Side-chain swaps in a minibinder against SsrA-binding protein

A strand tyrosine, offering both a ring to pack against and a hydroxyl for hydrogen bonding, marks the site on the target, SsrA-binding protein from Mycoplasmoides gallisepticum. All structures and binding effects described here are computed predictions, not laboratory measurements.

Target sequence: MRLLVNNKKAKYNYELLDKYEAGISLSGNEVKSLALHHGKLDDSYVIIRKNEAYLLNLLIPKYKFDTSKVLNETRTRKLLLHKSEILKIDLIKKQHSLVIIPYQIYFVNNKIKVSIYLARPKKRYDKRQTIKEREINKKIRKY

Starting 70-residue minibinder: EEEEFERFVRALTRLQALLRELELTDEEYQRFNEQFAEMIRALENGEDFEHIARNIERELEEIRRAQEQQ

Predicted structure:
């Protein structure tokens, strides 16, 4: 496994729960740019729509020697997952009000893969403060 | 439907581009990440995401104006 992109903010911003591995279809120039470690996932999300998974806002800067017309560097990219996985993710996400966060992009077995997580946003400054808020919310829910 | 999804993608992409260009504190990043998560859940649940998007844009512009005055 060779790491290409790491979402450095993921574990800081989110409670990461279930992990899944997806394929992704990229152009040769996008692969070259990722191989230079220029990709960014910090502001990316995965959504499920019409039983397909899409990676939004993955930034892949244009490769230096790309003379083609400009591709959108943050174009929406379809993730390759088994349909049964998409259905499972969608069900769990809705049941628990979660979001899907991409974590890493990497080479494995000459293919590019993306790890994604079901996740819940968390507060940055105080895990104890977050725990206190959960206790308050539990008391409110009893009503 | 397909027009709503395209509006959502454009809105999210635009807001994230604005966020990248600002010098945000860690607290501000956390707050916006929570709001983006709510925006996504609203789309997926068929709820109004555009109100959330307008609130995010308003807050980002407020931060931009404050930074320009410093």
């Amino acid at each position: 496994m060779r790491l290409l992109v790491n979402n450095k903010k993921a574990k800081y911003n989110y409670e990461l729960l279930d992990k899944y591995e997806a394929g992704i279809s990229l152009s040769g120039n996008e692969v070259k740019s990722l191989a230079l470690h220029h990709g960014k996932l910090d502001d990316s999300y995965v959504i499920i729509r019409k039983n397909e998974a899409y990676l939004l806002n993955l930034l892949i800067p244009k490769y230096k020697f790309d003379t083609s017309k400009v591709l959108n560097e943050t174009r929406t990219r379809k993730l390759l997952l088994h349909k049964s996985e998409i259905l499972k993710i969608d069900l769990i996400k809705k049941q628990h009000s979660l979001v899907i966060i991409p974590y890493q992009i990497y080479f494995v077995n000459n293919k590019i893969k993306v790890s994604i997580y079901l996740a819940r946003p968390k507060k940055r400054y105080d895990k104890r403060q977050t725990i206190k808020e959960r206790e308050i919310n539990k008391k409110i829910r009893k009503y | 439907e397909e027009e709503e999804f395209e509006r959502f993608v454009r809105a999210l992409t635009r807001l994230q581009a604005l966020l990248r260009e600002l010098e945000l504190t860690d607290e501000e990043y956390q707050r916006f990440n929570e709001q983006f998560a709510e925006m996504i859940r609203a789309l997926e649940n068929g709820e109004d995401f555009e109100h959330i998007a307008r609130n995010i844009e308003r807050e980002l512009e407020e931060i931009r104006r404050a930074q320009e005055q410093q």

That tyrosine, target Tyr45, initially meets Asn33, Phe36 and Ile40 on helix 2 of the binder. From helix 1, binder Phe5 and Leu12 cover target Ile47 and Leu56. Salt bridges join binder Glu2 to target Arg49 and Lys50, binder Arg20 to target Asp43, and binder Glu44 to target Lys93. Each step makes one swap in the current lead, which at first is the starting design.

Step 1. Binder Tyr29 to Phe removes the hydroxyl from a helix 2 residue that grazes target Lys9. The swap is disfavored by the calculation and is dropped. The variant cannot be placed on the target with confidence, so its contacts are unknown. One possibility is that this position needs a polar group near the lysine.

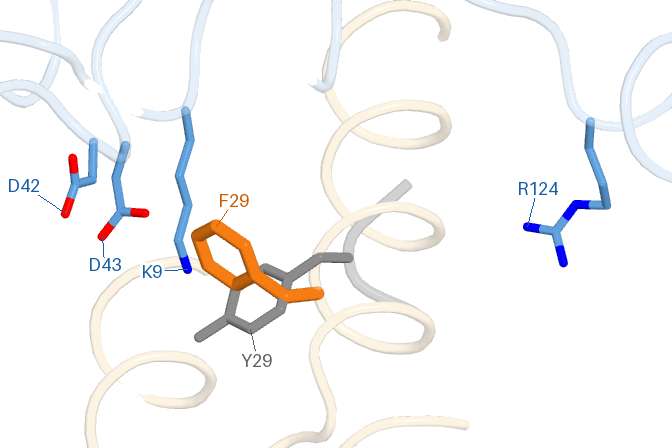
Binder Tyr29 (gray) to Phe (orange), with target Lys9, Asp42, Asp43 and Arg124 in blue. The close-ups each come from a single predicted structure, whose polar contacts are dashed; the description keeps to bonds found in a majority of the models.

Step 2. On helix 1, binder Leu19 to Gly deletes a side chain in marginal contact with target Asp43. Predicted binding is essentially unchanged, and the current lead stands. Glycine makes no persistent contact with the target, which suggests that the leucine adds little to this interface.

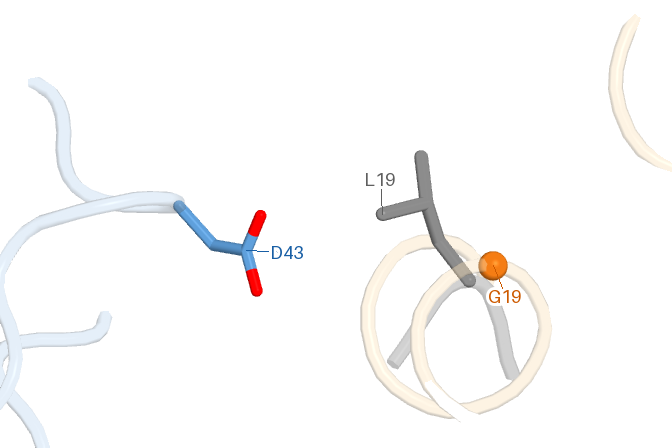
Binder Leu19 to Gly, beside target Asp43.

Step 3. Binder Glu27 to Asn shortens and neutralizes a helix 2 residue lying against target Tyr125. The calculation has no clear preference, so Glu27 stays. The asparagine still meets Tyr125 and also touches and hydrogen-bonds to target Glu133. Elsewhere, binder Gln30 reaches target Tyr125, and binder Glu34 bonds to the backbone of target Arg124. These added contacts bring no evident predicted benefit.

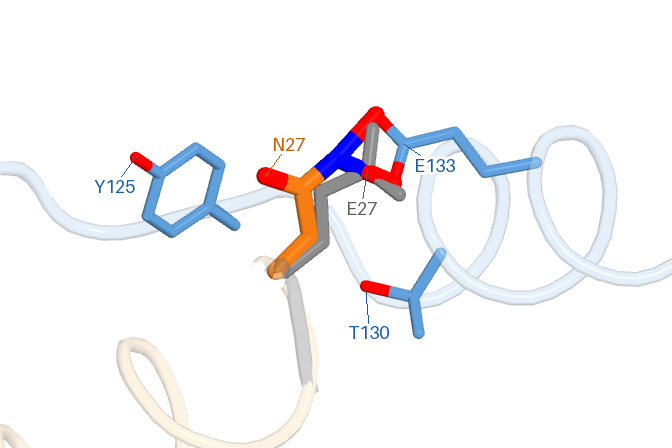
Binder Glu27 to Asn, with the old binder overlaid on the new pose, near target Tyr125, Thr130 and Glu133.

Step 4. Binder Arg20 to His replaces the helix 1 residue that forms a salt bridge with target Asp43. The variant is expected to bind about as well as the current lead and is not adopted. Histidine hydrogen-bonds to Asp43, so one polar link may be standing in for another. Binder Glu34 gains a bond to the backbone of target Arg124, while binder Asn33 loses its bond to target Tyr45.

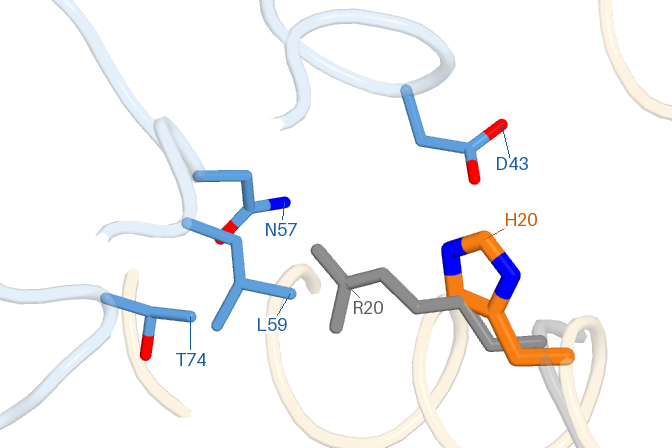
Binder Arg20 to His, with target Asp43, Asn57, Leu59 and Thr74.

Step 5. On helix 2, binder Gln30 to Gly removes an amide that hydrogen-bonds to the backbone of target Lys122. Predicted binding holds level, and Gln30 remains. Glycine only brushes target Asn13. The lost bond seems dispensable, perhaps because water can satisfy the same groups.

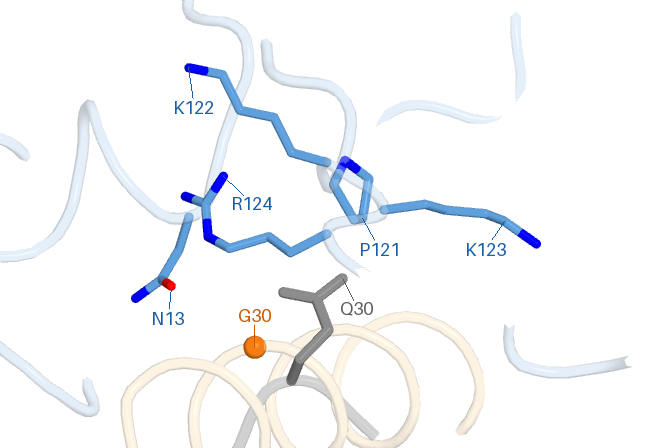
Binder Gln30 to Gly, with target Asn13 and Pro121 through Arg124.

Step 6. Binder Ile63 to Val trims a helix 3 residue that has no lasting contact with the target. The calculation is indifferent, and the swap is not kept. Valine likewise stays clear of the target, so this conservative change probably leaves the binding face undisturbed.

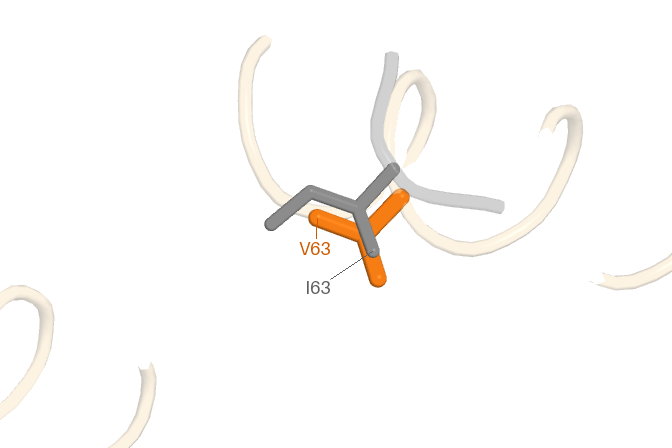
Binder Ile63 to Val, with no target residue near enough to draw.

Step 7. Binder Gln30 to Phe puts a ring in place of the helix 2 amide bonded to the backbone of target Lys122. Computed binding is about the same, leaving the current lead in place. The ring rests against target Tyr12, Lys122 and Arg124, while the bond from binder Asn33 to target Tyr45 disappears. With glutamine, glycine and phenylalanine faring alike, position 30 appears permissive.

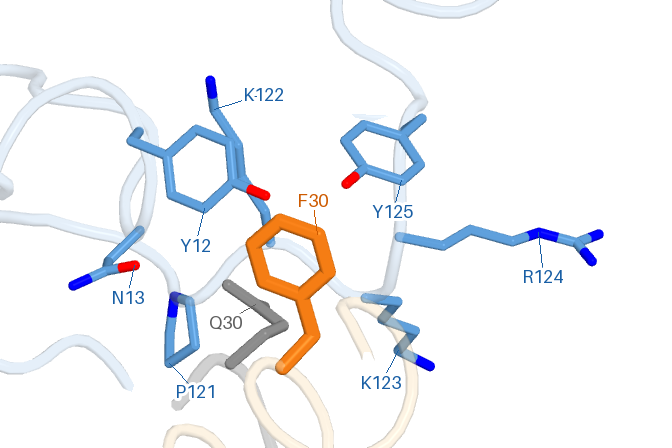
Binder Gln30 to Phe, with target Tyr12, Asn13 and Pro121 through Tyr125.

Step 8. Binder Tyr29 to Glu introduces an acid on helix 2, where the tyrosine lightly touches target Lys9. Predicted binding is stronger, and this variant becomes the current lead. Glu29 forms a salt bridge with Lys9 and a hydrogen bond with target Asn13. Binder Glu27 also packs and pairs with target Arg124, although binder Asn33 loses its bond to target Tyr45. The gain plausibly comes from matching a negative charge to this basic, polar patch, which phenylalanine cannot do.

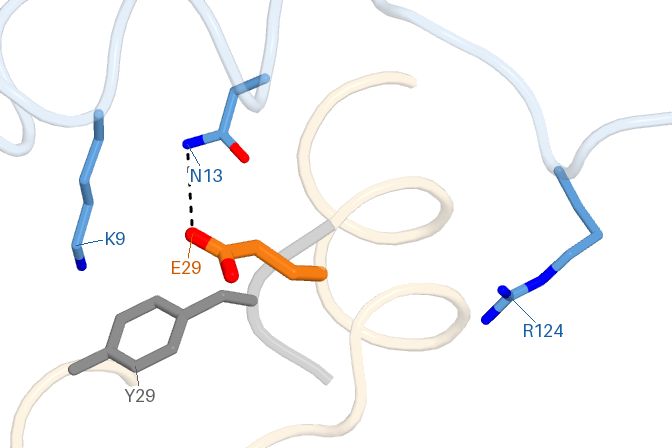
Binder Tyr29 to Glu, with target Lys9, Asn13 and Arg124.

Step 9. Binder Gln16 to Lys adds a positive charge on helix 1, at a residue that now rests against target Asp43. The swap is strongly favored by the calculation and joins Glu29 in the current lead. Lysine lies against both Asp43 and target Tyr45, and hydrogen-bonds to the tyrosine. Binder Glu34 gains contact with target Lys123, while binder Glu27 and Ile40 let go of target Arg124 and Ile47, respectively. A long side chain that reaches the tyrosine and carries its charge near the aspartate is the likely advantage.

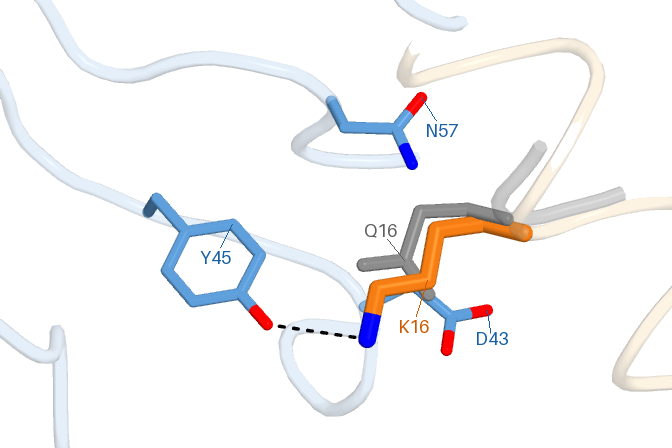
Binder Gln16 to Lys, with target Asp43, Tyr45 and Asn57.

Step 10. On helix 1, binder Arg20 to Trp exchanges a residue that both packs and forms a salt bridge with target Asp43 for an indole. The result is expected to be a weaker binder and is set aside. Tryptophan scarcely reaches Asp43, and binder Glu34 parts from target Lys123. Unlike histidine in the earlier background, it supplies no substitute polar bond, which may account for the decline.

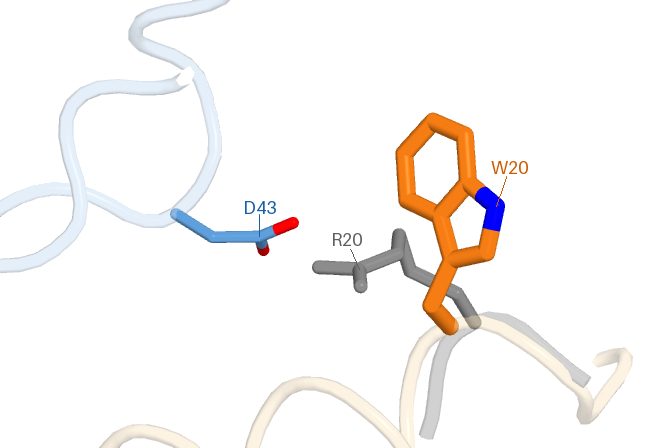
Binder Arg20 to Trp, beside target Asp43.

Step 11. Binder Arg20 to Tyr places a phenol at the same helix 1 position, again replacing the salt-bridge partner of target Asp43. Predicted binding is weaker, so arginine is retained. Tyrosine makes only a glancing contact with target Lys40. Taken together, the swaps here suggest that a hydrogen-bond donor is useful only if it actually engages the aspartate.

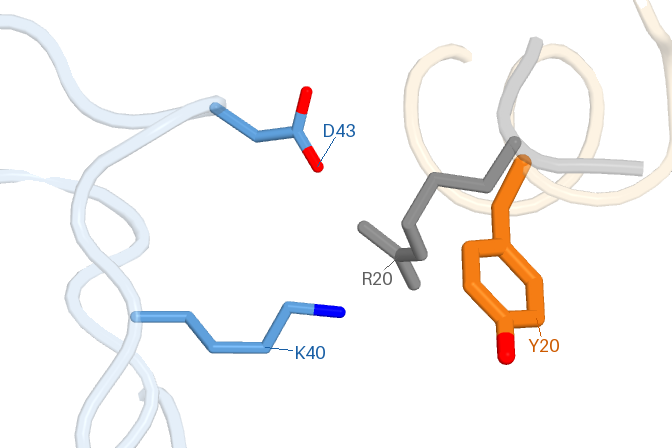
Binder Arg20 to Tyr, with target Lys40 and Asp43.

Step 12. Binder Asn33 to Gln adds one methylene to a helix 2 residue that, in the current lead, touches and hydrogen-bonds to target Asn13. This swap is strongly disfavored by the calculation and is discarded. Glutamine still touches Asn13 but bonds to target Tyr14 and Tyr45. Binder Glu29 gains packing against target Lys9, whereas binder Gln30 and Glu34 both lose target Lys123. The longer side chain may nudge helix 2 out of position, though the contacts alone do not explain so large an effect.

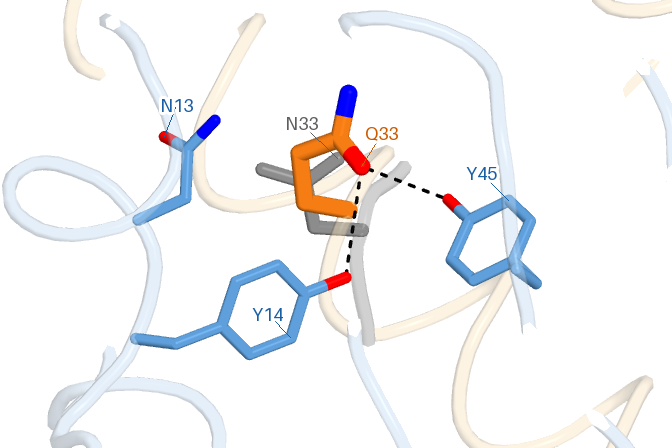
Binder Asn33 to Gln, with target Asn13, Tyr14 and Tyr45.

Step 13. Binder Val9 to Met lengthens a helix 1 side chain that sits against target Leu56. Little changes in predicted binding, and Val9 is kept. Methionine maintains that contact, and binder Ile40 and Glu44 pick up target Ile47. However, binder Phe8 and Leu12 lose Leu56, and binder Thr13 loses its hydrogen bond to target Asn57. The gains and losses may roughly cancel.

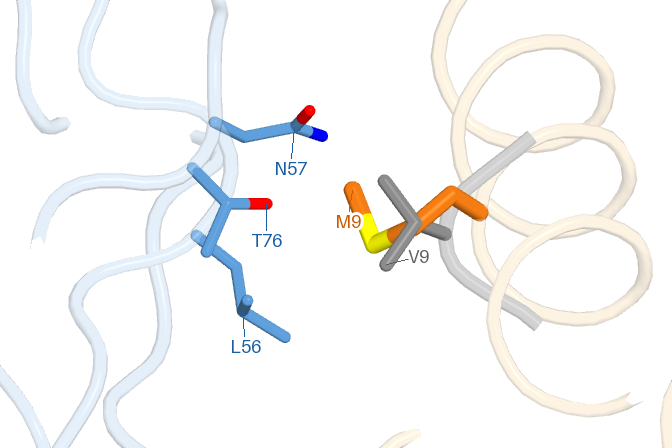
Binder Val9 to Met, with target Leu56, Asn57 and Thr76.

Step 14. Binder Leu12 to Gly removes a helix 1 side chain in contact with target Tyr45 and Leu56. The variant is expected to be a weaker binder, and the current lead is unchanged. Glycine hardly meets Tyr45, and binder Lys16 loses its hydrogen bond to that residue. Other contacts shift, with binder Phe8 now touching the tyrosine. Lost hydrophobic packing is the probable cause, and glycine may also loosen the helix.

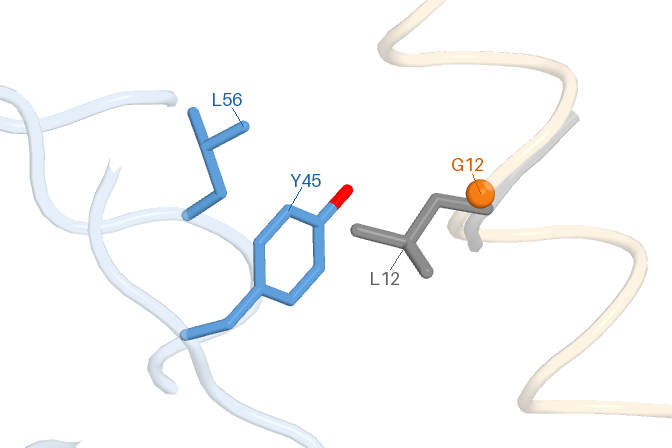
Binder Leu12 to Gly, with target Tyr45 and Leu56.

Step 15. On helix 1, binder Lys16 to Ala leaves a methyl group where lysine touches target Asp43 and both touches and bonds to target Tyr45. Predicted binding is much weaker, so Lys16 stays. Alanine only skims target Asp43 and Asn57. Binder Arg20 also gives up its salt bridge with Asp43 and bonds to the backbone of target Asp42. New packing by binder Phe8 and Leu19 does not compensate. The lysine thus seems to matter both directly and by supporting the neighboring charge pair.

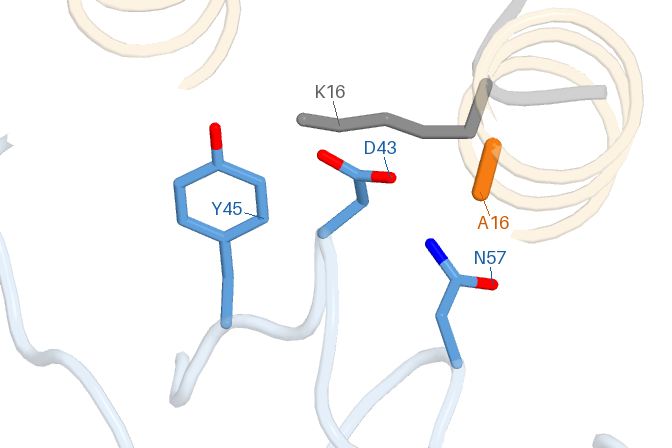
Binder Lys16 to Ala, with target Asp43, Tyr45 and Asn57.

Step 16. Binder Asp26 to Lys reverses the charge of a helix 2 residue that lies against target Tyr12 and hydrogen-bonds to it. The calculation treats the two designs as about equal, and Asp26 remains. Lysine keeps just a faint contact with Tyr12, implying that the original bond contributes little.

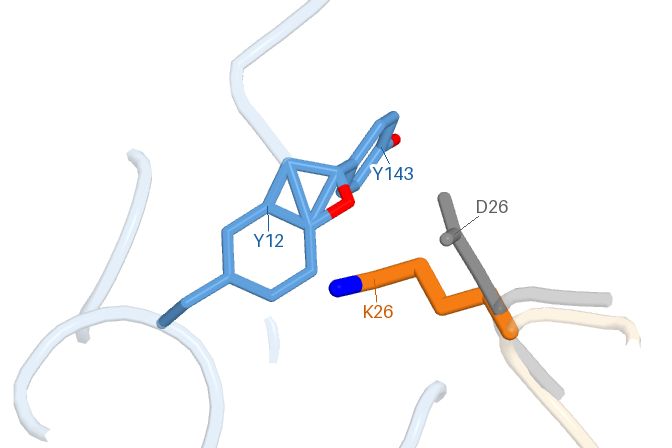
Binder Asp26 to Lys, with target Tyr12 and Tyr143.

Step 17. Binder Asn33 to Thr puts a branched side chain on helix 2 in place of the amide that touches and bonds to target Asn13. The swap is favored by the calculation and enters the current lead. Threonine nestles against target Asn13, Tyr14 and Pro121 without the former hydrogen bond. Binder Ile40 gains target Ile47 and Val99, and binder Gln30 bonds to the backbone of target Tyr125, while binder Glu34 loses target Lys123. Given the result with glutamine, a compact fit appears to count for more here than hydrogen bonding.

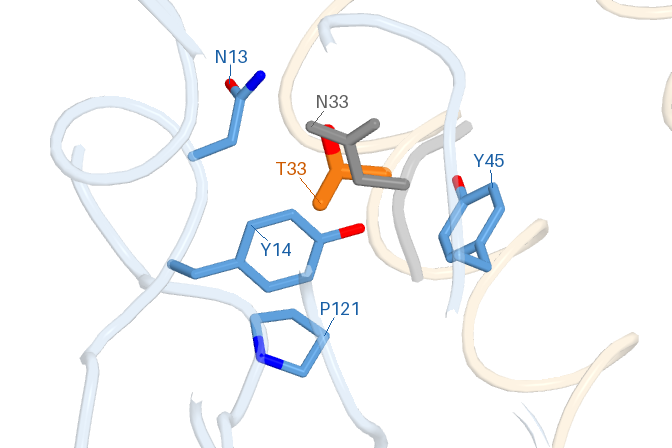
Binder Asn33 to Thr, with target Asn13, Tyr14, Tyr45 and Pro121.

Step 18. Binder Thr13 to Ala shortens a helix 1 residue that hydrogen-bonds to target Asn57. Predicted binding is comparable, and the swap is not carried forward. Alanine retains only slight contact with Asn57. Either the bond is worth little or alanine's preference for helices offsets its loss.

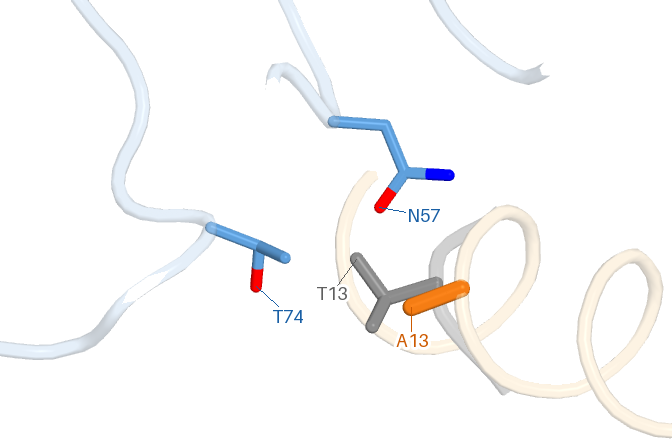
Binder Thr13 to Ala, with target Asn57 and Thr74.

The best design overall is the lead from step 17, which combines Tyr29 to Glu, Gln16 to Lys and Asn33 to Thr. It is expected to be a much stronger binder than the starting design, and its interface is predicted with confidence.

Final sequence: EEEEFERFVRALTRLKALLRELELTDEEEQRFTEQFAEMIRALENGEDFEHIARNIERELEEIRRAQEQQ

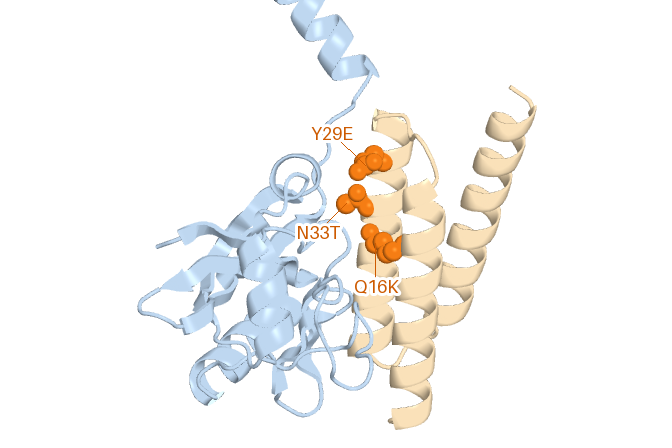
The whole final complex, with the target in pale blue, the binder in pale orange and side chains that differ from the start as orange spheres.

For this target, the predictions favor a hydrophobic center flanked by matched charges. Binder Phe5, Phe8, Leu12, Phe36 and Ile40 cover the surface formed by target Tyr45, Ile47, Leu56 and Val99, although only Leu12 is tested directly. Binder position 16 does best with lysine, which in the final model bonds to target Tyr45 and forms a salt bridge with target Asp43. Position 20 calls for a residue that also engages Asp43, such as arginine. Position 29 prefers an acid facing target Lys9 and Asn13, and position 33 a compact threonine against target Asn13, Tyr14 and Pro121. The salt bridges of binder Glu2 and Glu44 are present in both the starting and final designs, but their worth is untested.

Binder positions 9, 13, 19, 26, 27, 30 and 63 tolerate the swaps tried. The predictions argue against stripping the side chain at 12 or 16, placing tryptophan or tyrosine at 20, using phenylalanine at 29, and lengthening 33 to glutamine.